# A nanobody against an Acinetobacter RBBP9/YdeN family hydrolase

The surface covered by this nanobody combines short stretches of β-strand with neighbouring loops and helices. It belongs to an RBBP9/YdeN family α/β hydrolase from Acinetobacter, and it presents exposed backbone alongside aromatic, aliphatic and polar side chains. Nothing here has been measured: all structures and effects on binding are computed predictions.

Target sequence: MDKHTFFVAHSLGCITLLDYLAQSKFQQIGGVVCVSGFSERLKALPQLDGYILATKKDFSFKNKILHGQMFISDHDQYVPKELSLTLAQELNFAYTVIPNAGHFLASDGYIEFPQLLDWLRNATEAHD

Starting nanobody: QVQLVESGGGLVQPGRSLRLSCAASGYSIRLNLMAWYRQAPGKQRELVASINNDGSTDYADSVKGRFTISRDNGKNTVYLQMNSLKPEDTAVYYCNVMNRNYWGQGTQVTVSS

Predicted starting complex, target first:
Amino acid sequence: MDKHTFFVAHSLGCITLLDYLAQSKFQQIGGVVCVSGFSERLKALPQLDGYILATKKDFSFKNKILHGQMFISDHDQYVPKELSLTLAQELNFAYTVIPNAGHFLASDGYIEFPQLLDWLRNATEAHD
Amino acid sequence: QVQLVESGGGLVQPGRSLRLSCAASGYSIRLNLMAWYRQAPGKQRELVASINNDGSTDYADSVKGRFTISRDNGKNTVYLQMNSLKPEDTAVYYCNVMNRNYWGQGTQVTVSS
């Protein structure tokens, strides 16, 4: 893993990625994007409680990430906006709240995600 | 080399204003959450203000309404406008890339009659 390595994770995959990074040995990575990420229990999906509670909440690796971003929906039926904002704050990531994005599913209109593509283009360009 | 260089500090009377600047080099700040911290003698460094990559801001209660954080991504620079300064604002002020451990050397602000 190096400055050319980028991770994009969605929903529960965000805490899975963060738990993996906490256990990984690396000097730095180019970026991490979390889409509707959370680290707390979800009222809408109580079957996830055991998995969520078992993950580590130590994000000391965050200073090894060159660019971090959270994309947040203001109308997510599964993940309250506040939980994604709390995780972004814990990671000290930049964030974008997208109106009416649902849970960023194909059924929510996210067959394409131009804001994510633009972010990745900017983060991978040599001007950084 | 990544460098953050703070400037604009000085000695001022209570009630006056200062504008701090933080110029970054070797690293583009436009995608990152940026912050100003301060450290008074004998105290721990504390968060003063933060600014998101979209320009939205957050402030410590002790400075709300008096301080304004801003950014100019074209100049790769972050600012802190400090109005109505008080003696308790006396500290070394540091800018920081929040998810990274990039710190400048700081700029001294002293508010005294």

Numbering runs sequentially along each chain rather than by an antibody scheme. At the start, the binder's CDR1 loop lies against target Leu66 and His67 and the helix bearing Trp119. CDR2 meets target Gln69, Ala94 and Tyr95, while CDR3 reaches target Asn63, Ile65, Leu66 and Asn92. Each trial makes one edit to the baseline, the best design up to that point.

## Trial 1: Asn53Arg

Binder Asn53, in CDR2, hydrogen-bonds to target Gln69 and rests against Ala94. Asn53Arg is predicted to leave the binder's hold on the target far looser, and the starting design remains the baseline.

The variant cannot be placed reliably on the target. A short amide suits a partner close at hand, and the long, charged arginine may not fit against these strands.

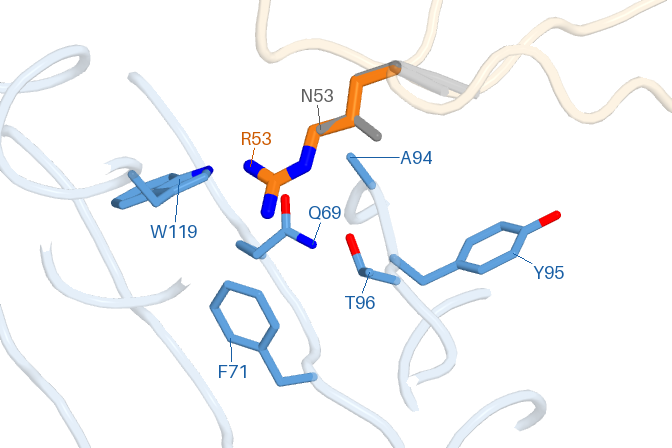
Asn53Arg laid onto the baseline pose near target Gln69, Ala94 and Tyr95, with the old side chain gray, the new one orange and target residues blue. Throughout, dashed lines are the polar contacts of just the one model drawn; a bond that most other predictions lack is treated as absent in the text.

## Trial 2: Ser28Val

Binder Ser28, in CDR1, only grazes target His67. When Ser28Val is applied, contact with the target should strengthen, and the variant becomes the baseline.

Val28 settles against target Ala126, and neighbouring binder Tyr27 gains contact with target His127. The likely benefit is that a little-used hydroxyl gives way to a branched nonpolar group that can cover the alanine at the end of the helix.

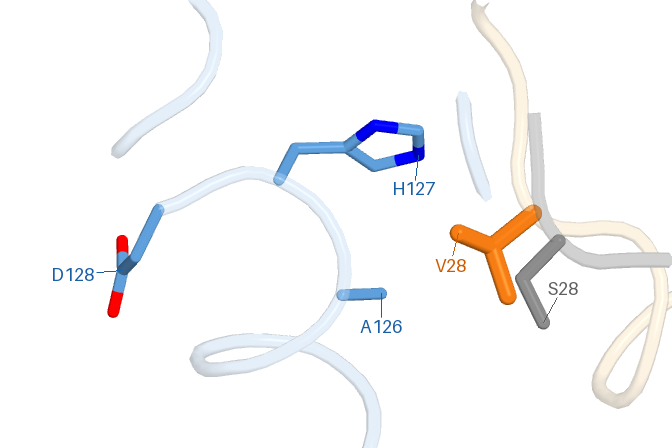
Ser28Val beside target Ala126, His127 and Asp128.

## Trial 3: Leu33Gln

Binder Leu33, at the end of CDR1, leans on target Phe93. The Leu33Gln variant is expected to bind much less strongly and is set aside.

No dependable model of the complex emerges. Glutamine puts a polar amide where a hydrocarbon meets an aromatic ring, perhaps giving up water without gaining a hydrogen bond in return.

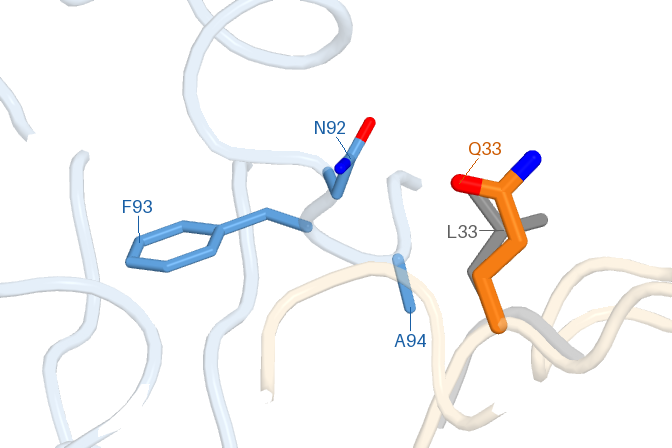
Leu33Gln superimposed on the baseline pose, with target Asn92, Phe93 and Ala94.

## Trial 4: Asn32Ser

Binder Asn32, in CDR1, hydrogen-bonds to target His67 and to the backbone of Leu66. In the Asn32Ser variant, predicted recognition of the target is poorer than in the baseline, so asparagine stays.

Ser32 makes neither bond and merely brushes target His67 and Ala94. Although serine is polar, it appears too short to reach the partners that the amide bridges.

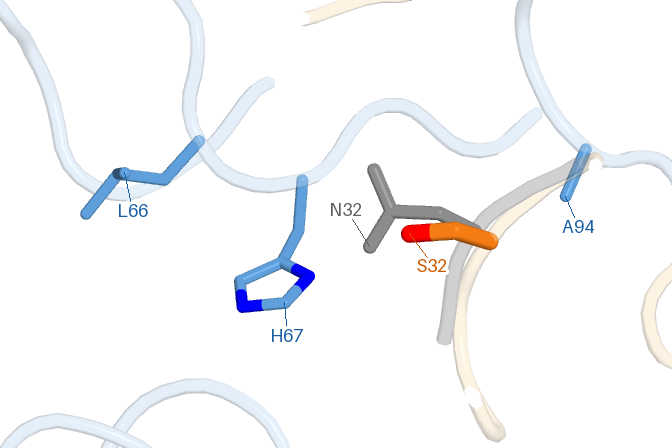
Asn32Ser with target Leu66, His67 and Ala94.

## Trial 5: Arg30Tyr

Binder Arg30, in CDR1, donates a hydrogen bond to the backbone of target Asn122, in a helix. The computed verdict on Arg30Tyr is a large loss, and the edit is dropped.

The variant's position on the target is uncertain. Arginine carries its donors on a flexible chain, whereas tyrosine holds its hydroxyl on a rigid ring that may be unable to aim at the same carbonyl.

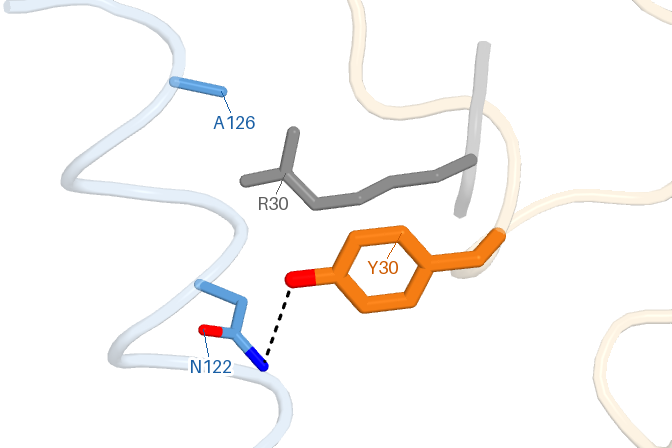
Arg30Tyr near target Asn122 and Ala126.

## Trial 6: Arg30His

Histidine now replaces binder Arg30, the link to the backbone of target Asn122. Relative to the baseline, modelled binding deteriorates sharply with Arg30His, and arginine is retained.

There is no trustworthy pose to inspect. Histidine can donate a hydrogen bond, but it is shorter and mostly uncharged at neutral pH, so reach, charge or both may matter here.

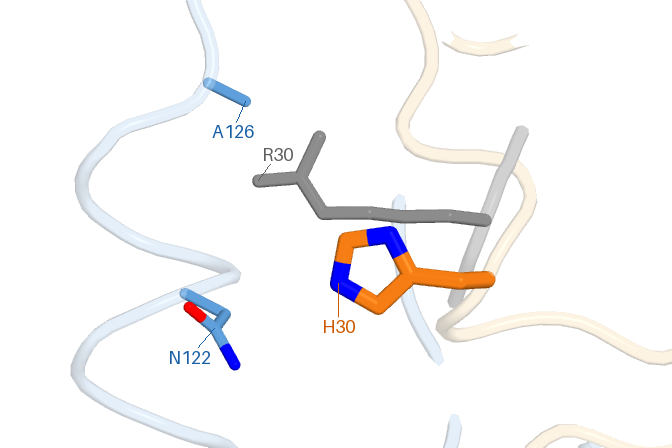
Arg30His alongside target Asn122 and Ala126.

## Trial 7: Asn52His

Binder Asn52, in CDR2, lies against target Tyr95 and hydrogen-bonds to its backbone. Asn52His leaves the predicted grip on the target much looser than the baseline's and is not kept.

The binding geometry is unresolved. The backbone of a strand has little freedom to adjust, and the larger imidazole probably cannot put a polar atom where the amide does.

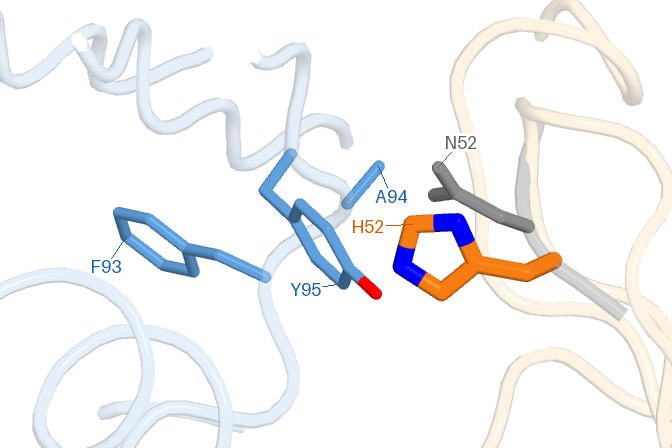
Asn52His with target Phe93, Ala94 and Tyr95.

## Trial 8: Asn52Pro

This edit puts proline in place of binder Asn52, the partner of target Tyr95. With Asn52Pro applied, contact with the target is expected to weaken greatly, and the baseline stands.

No convincing bound arrangement is found. Proline's side chain cannot hydrogen-bond to the strand, and its ring may also distort CDR2.

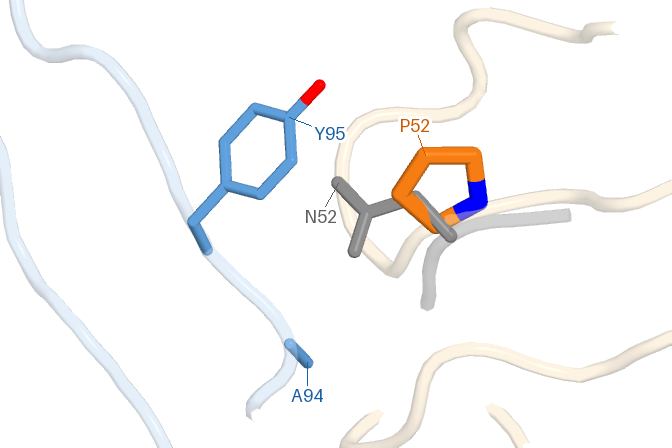
Asn52Pro next to target Ala94 and Tyr95.

## Trial 9: Leu31Ser

Binder Leu31, in CDR1, nestles among target His67, Trp119, Asn122 and Ala123, between strand and helix. The Leu31Ser variant is predicted to bind far less strongly, so leucine remains.

The complex can no longer be modelled with confidence. Leucine seems to act as a hydrophobic plug, and a small polar serine would leave much of that space empty.

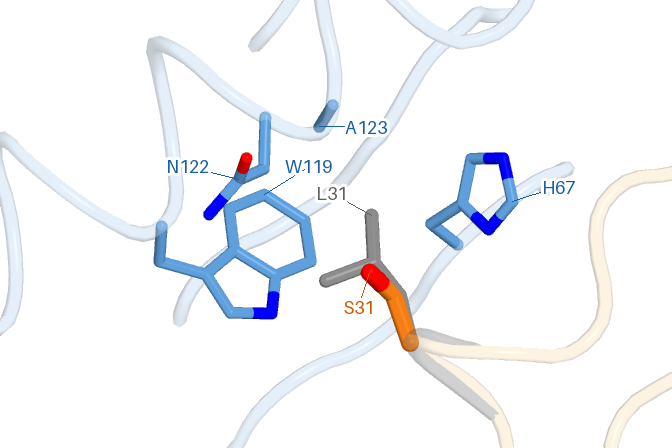
Leu31Ser overlaid on the baseline pose among target His67, Trp119, Asn122 and Ala123.

## Trial 10: Leu33Asn

Binder Leu33, which touches target Phe93, changes to asparagine. In the Leu33Asn variant, computed recognition is much poorer than in the baseline, and the edit is discarded.

Its placement is too uncertain to assign contacts. Asparagine is close to leucine in shape yet fares as glutamine does, which points to polarity more than size as the difficulty.

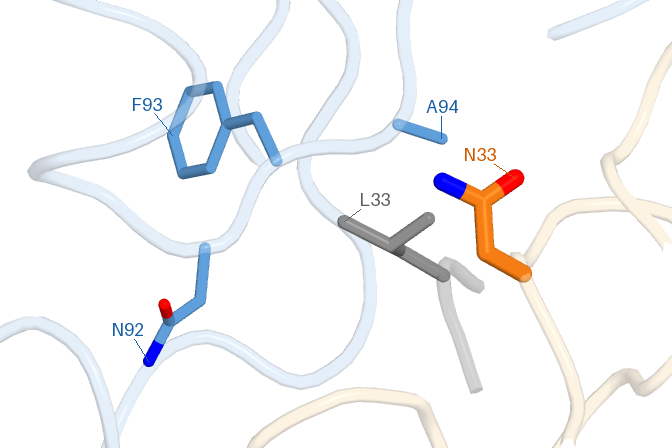
Leu33Asn near target Asn92, Phe93 and Ala94.

## Trial 11: Asn52Ile

Isoleucine replaces binder Asn52, which both touches target Tyr95 and bonds to its main chain. For Asn52Ile, the predicted verdict is a heavy loss, leaving the baseline unchanged.

The variant has no well-defined bound position. Isoleucine could in principle lie against a tyrosine, but nonpolar contact apparently cannot stand in for the amide's hydrogen bond.

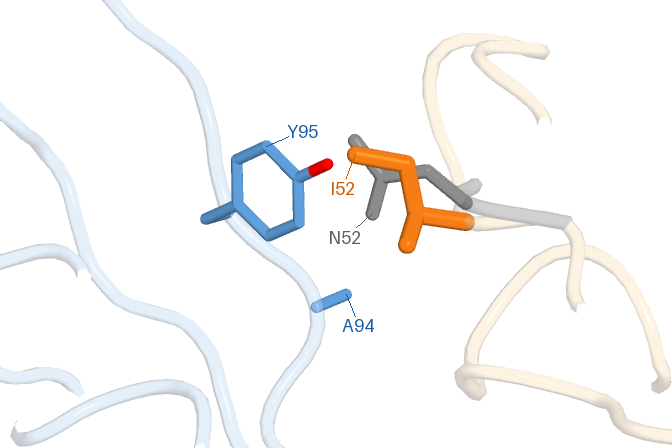
Asn52Ile placed on the baseline pose beside target Ala94 and Tyr95.

## Trial 12: Asn99Gln

Binder Asn99, in CDR3, hydrogen-bonds to the backbone of target Lys62 and Ile65, pairs main chain to main chain with Asn63, and touches Asn92. Relative to the baseline, predicted binding improves with Asn99Gln, which is carried forward alongside Ser28Val.

Gln99 bonds to the backbone of target Ile65, Leu66 and Gly68 and fits against Ile65, His67, Asn92 and Phe93. The links to target Lys62 and Asn63 go, as does the packing of binder Tyr27 against target Leu66. The extra methylene plausibly carries the same amide farther toward the strand and buries enough surface to outweigh these losses.

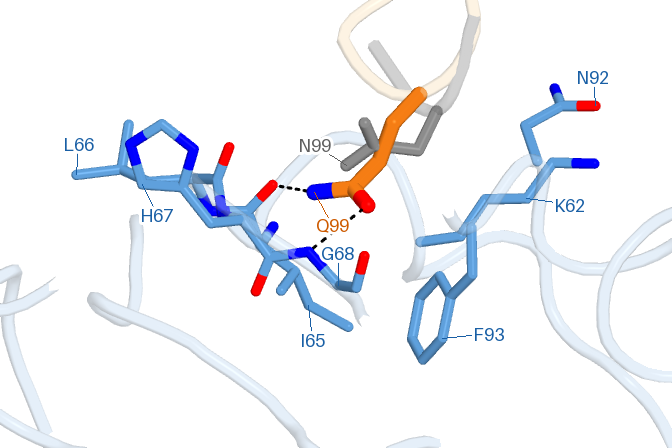
Asn99Gln among target Lys62, Ile65, Leu66, His67, Gly68, Asn92 and Phe93.

## Trial 13: Tyr27Ile

Binder Tyr27, in CDR1, hydrogen-bonds to the backbone of target Leu66 and lies against His67 and His127. Tyr27Ile leaves the modelled hold on the target far looser, so tyrosine is kept.

No reliable structure of the pair results. Isoleucine is hydrophobic but has neither the hydroxyl nor the flat ring, and the trial cannot tell which absence costs more.

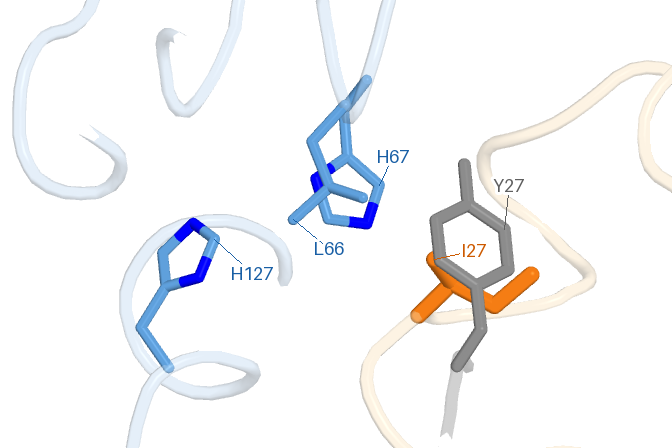
Tyr27Ile with target Leu66, His67 and His127.

## Trial 14: Asn32Gln

Binder Asn32, bonded to target His67 and the Leu66 backbone, grows by one methylene. When Asn32Gln is applied, contact with the target is predicted to weaken severely, and the edit is not adopted.

Gln32 keeps these bonds, and binder Gln99 even gains one to the backbone of target Lys62. However, binder Tyr27 loses its packing against target His67 and His127, and binder Val28 parts from target Ala126. The longer side chain may preserve its own bonds by pushing the adjoining part of CDR1 off the surface.

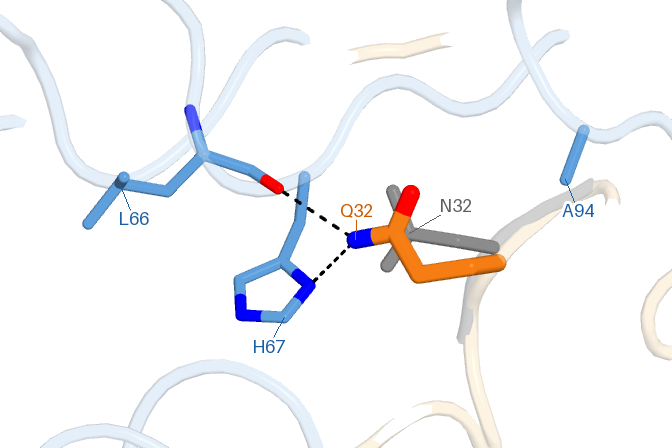
Asn32Gln beside target Leu66, His67 and Ala94.

## Trial 15: Asn52Asp

Binder Asn52, set against target Tyr95 and bonded to its backbone, exchanges its amide for a carboxylate. The Asn52Asp variant is expected to bind much more weakly than the baseline and is rejected.

How it would sit on the target is unclear. Aspartate has nearly the same shape, but its charged side chain cannot donate a hydrogen bond, which suggests that this site needs a compact, neutral donor.

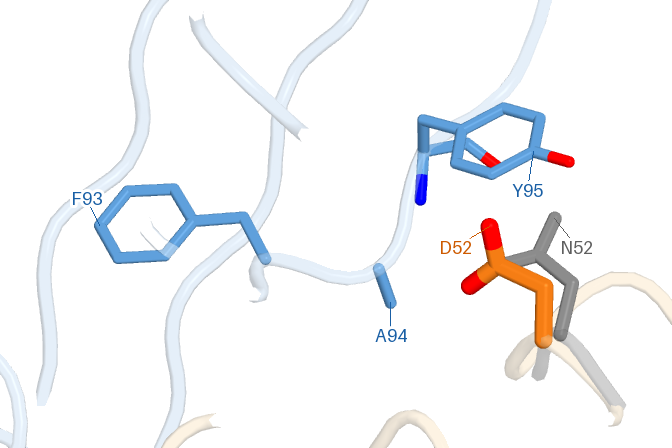
Asn52Asp mapped onto the baseline pose, with target Phe93, Ala94 and Tyr95.

## Trial 16: Met98Pro

Binder Met98, in CDR3, touches target Asn92 and hydrogen-bonds to it through its own backbone. In the Met98Pro variant, predicted recognition is improved over the baseline, and the edit joins Ser28Val/Asn99Gln.

Pro98 meets target Asn92 in the same ways, while other contacts shift. Binder Gln99 gains bonds to the backbone of target Lys62 and Leu91, giving up its bond to Ile65 and its packing against His67. Binder Arg100 gains a bond to target Gln28, and binder Tyr27 loses touch with target His127. Proline restricts the backbone, so it may favor a CDR3 shape that suits this surface.

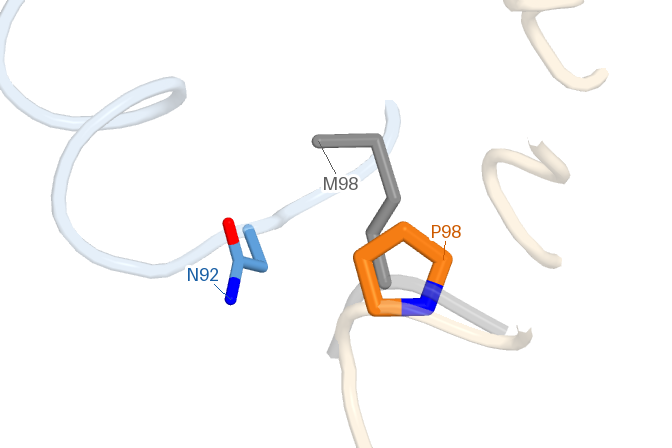
Met98Pro next to target Asn92.

## Trial 17: Arg30Asn

Binder Arg30, still bonded to the backbone of target Asn122, changes to asparagine. The computed verdict on Arg30Asn is a large loss, and the baseline keeps arginine.

The variant yields no credible pose. Like tyrosine and histidine, asparagine offers a donor without arginine's flexible reach or positive charge, either of which may help in meeting a carbonyl near the end of a helix.

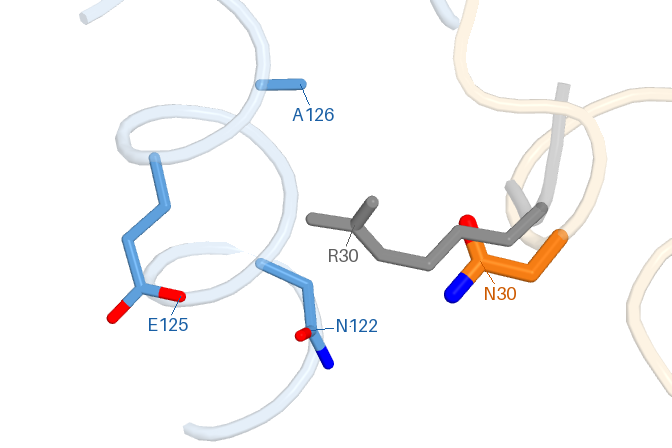
Arg30Asn laid onto the baseline pose near target Asn122, Glu125 and Ala126.

## The final design: Ser28Val/Met98Pro/Asn99Gln

The best design overall is Ser28Val/Met98Pro/Asn99Gln. It is predicted to bind far better than the starting nanobody, and its interface is modelled with confidence.

Final sequence: QVQLVESGGGLVQPGRSLRLSCAASGYVIRLNLMAWYRQAPGKQRELVASINNDGSTDYADSVKGRFTISRDNGKNTVYLQMNSLKPEDTAVYYCNVPQRNYWGQGTQVTVSS

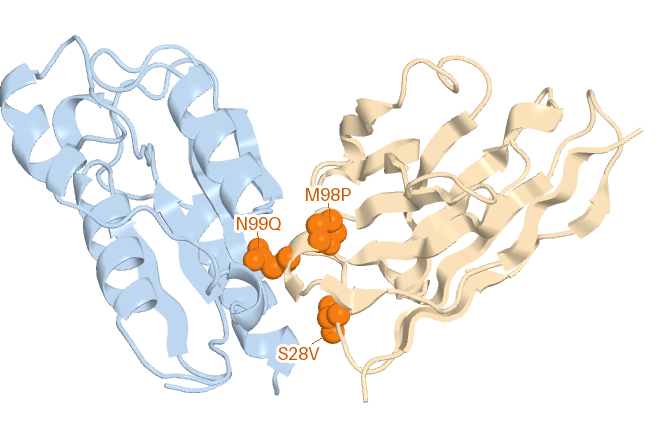
The whole final complex, with the target pale blue, the binder pale orange and the Ser28Val/Met98Pro/Asn99Gln side chains as orange spheres.

## What this target wants from a binder

The predictions favor a binder that hydrogen-bonds to exposed target backbone with side chains of closely matched length, supported by nonpolar packing. In CDR1, Tyr27 and Asn32 engage target Leu66 and His67, and the long, cationic Arg30 reaches the backbone of target Asn122. Binder Leu31 fills the space beside target Trp119, and binder Val28 covers target Ala126. Leucine is also preferred to an amide at binder position 33, although it is not among the final contacts and its role may be partly structural.

In CDR2, the predictions favor short neutral amides, with Asn52 at the backbone of target Tyr95 and Asn53 at target Gln69. In CDR3, they favor proline at position 98, against target Asn92, and the longer amide of Gln99, which reaches the backbone of target Lys62, Gly68 and Leu91. Binder Arg100 adds bonds to target Gln28 and the backbone of Asn63 and Lys64, though no edit tests it.

The changes to avoid are polar replacements for binder Leu31 and Leu33, loss of the phenol at position 27 or the guanidinium at 30, and changes of size or charge at Asn32, Asn52 and Asn53. Length has to be judged site by site: the same step from asparagine to glutamine improves predicted binding at binder position 99 and greatly weakens it at position 32.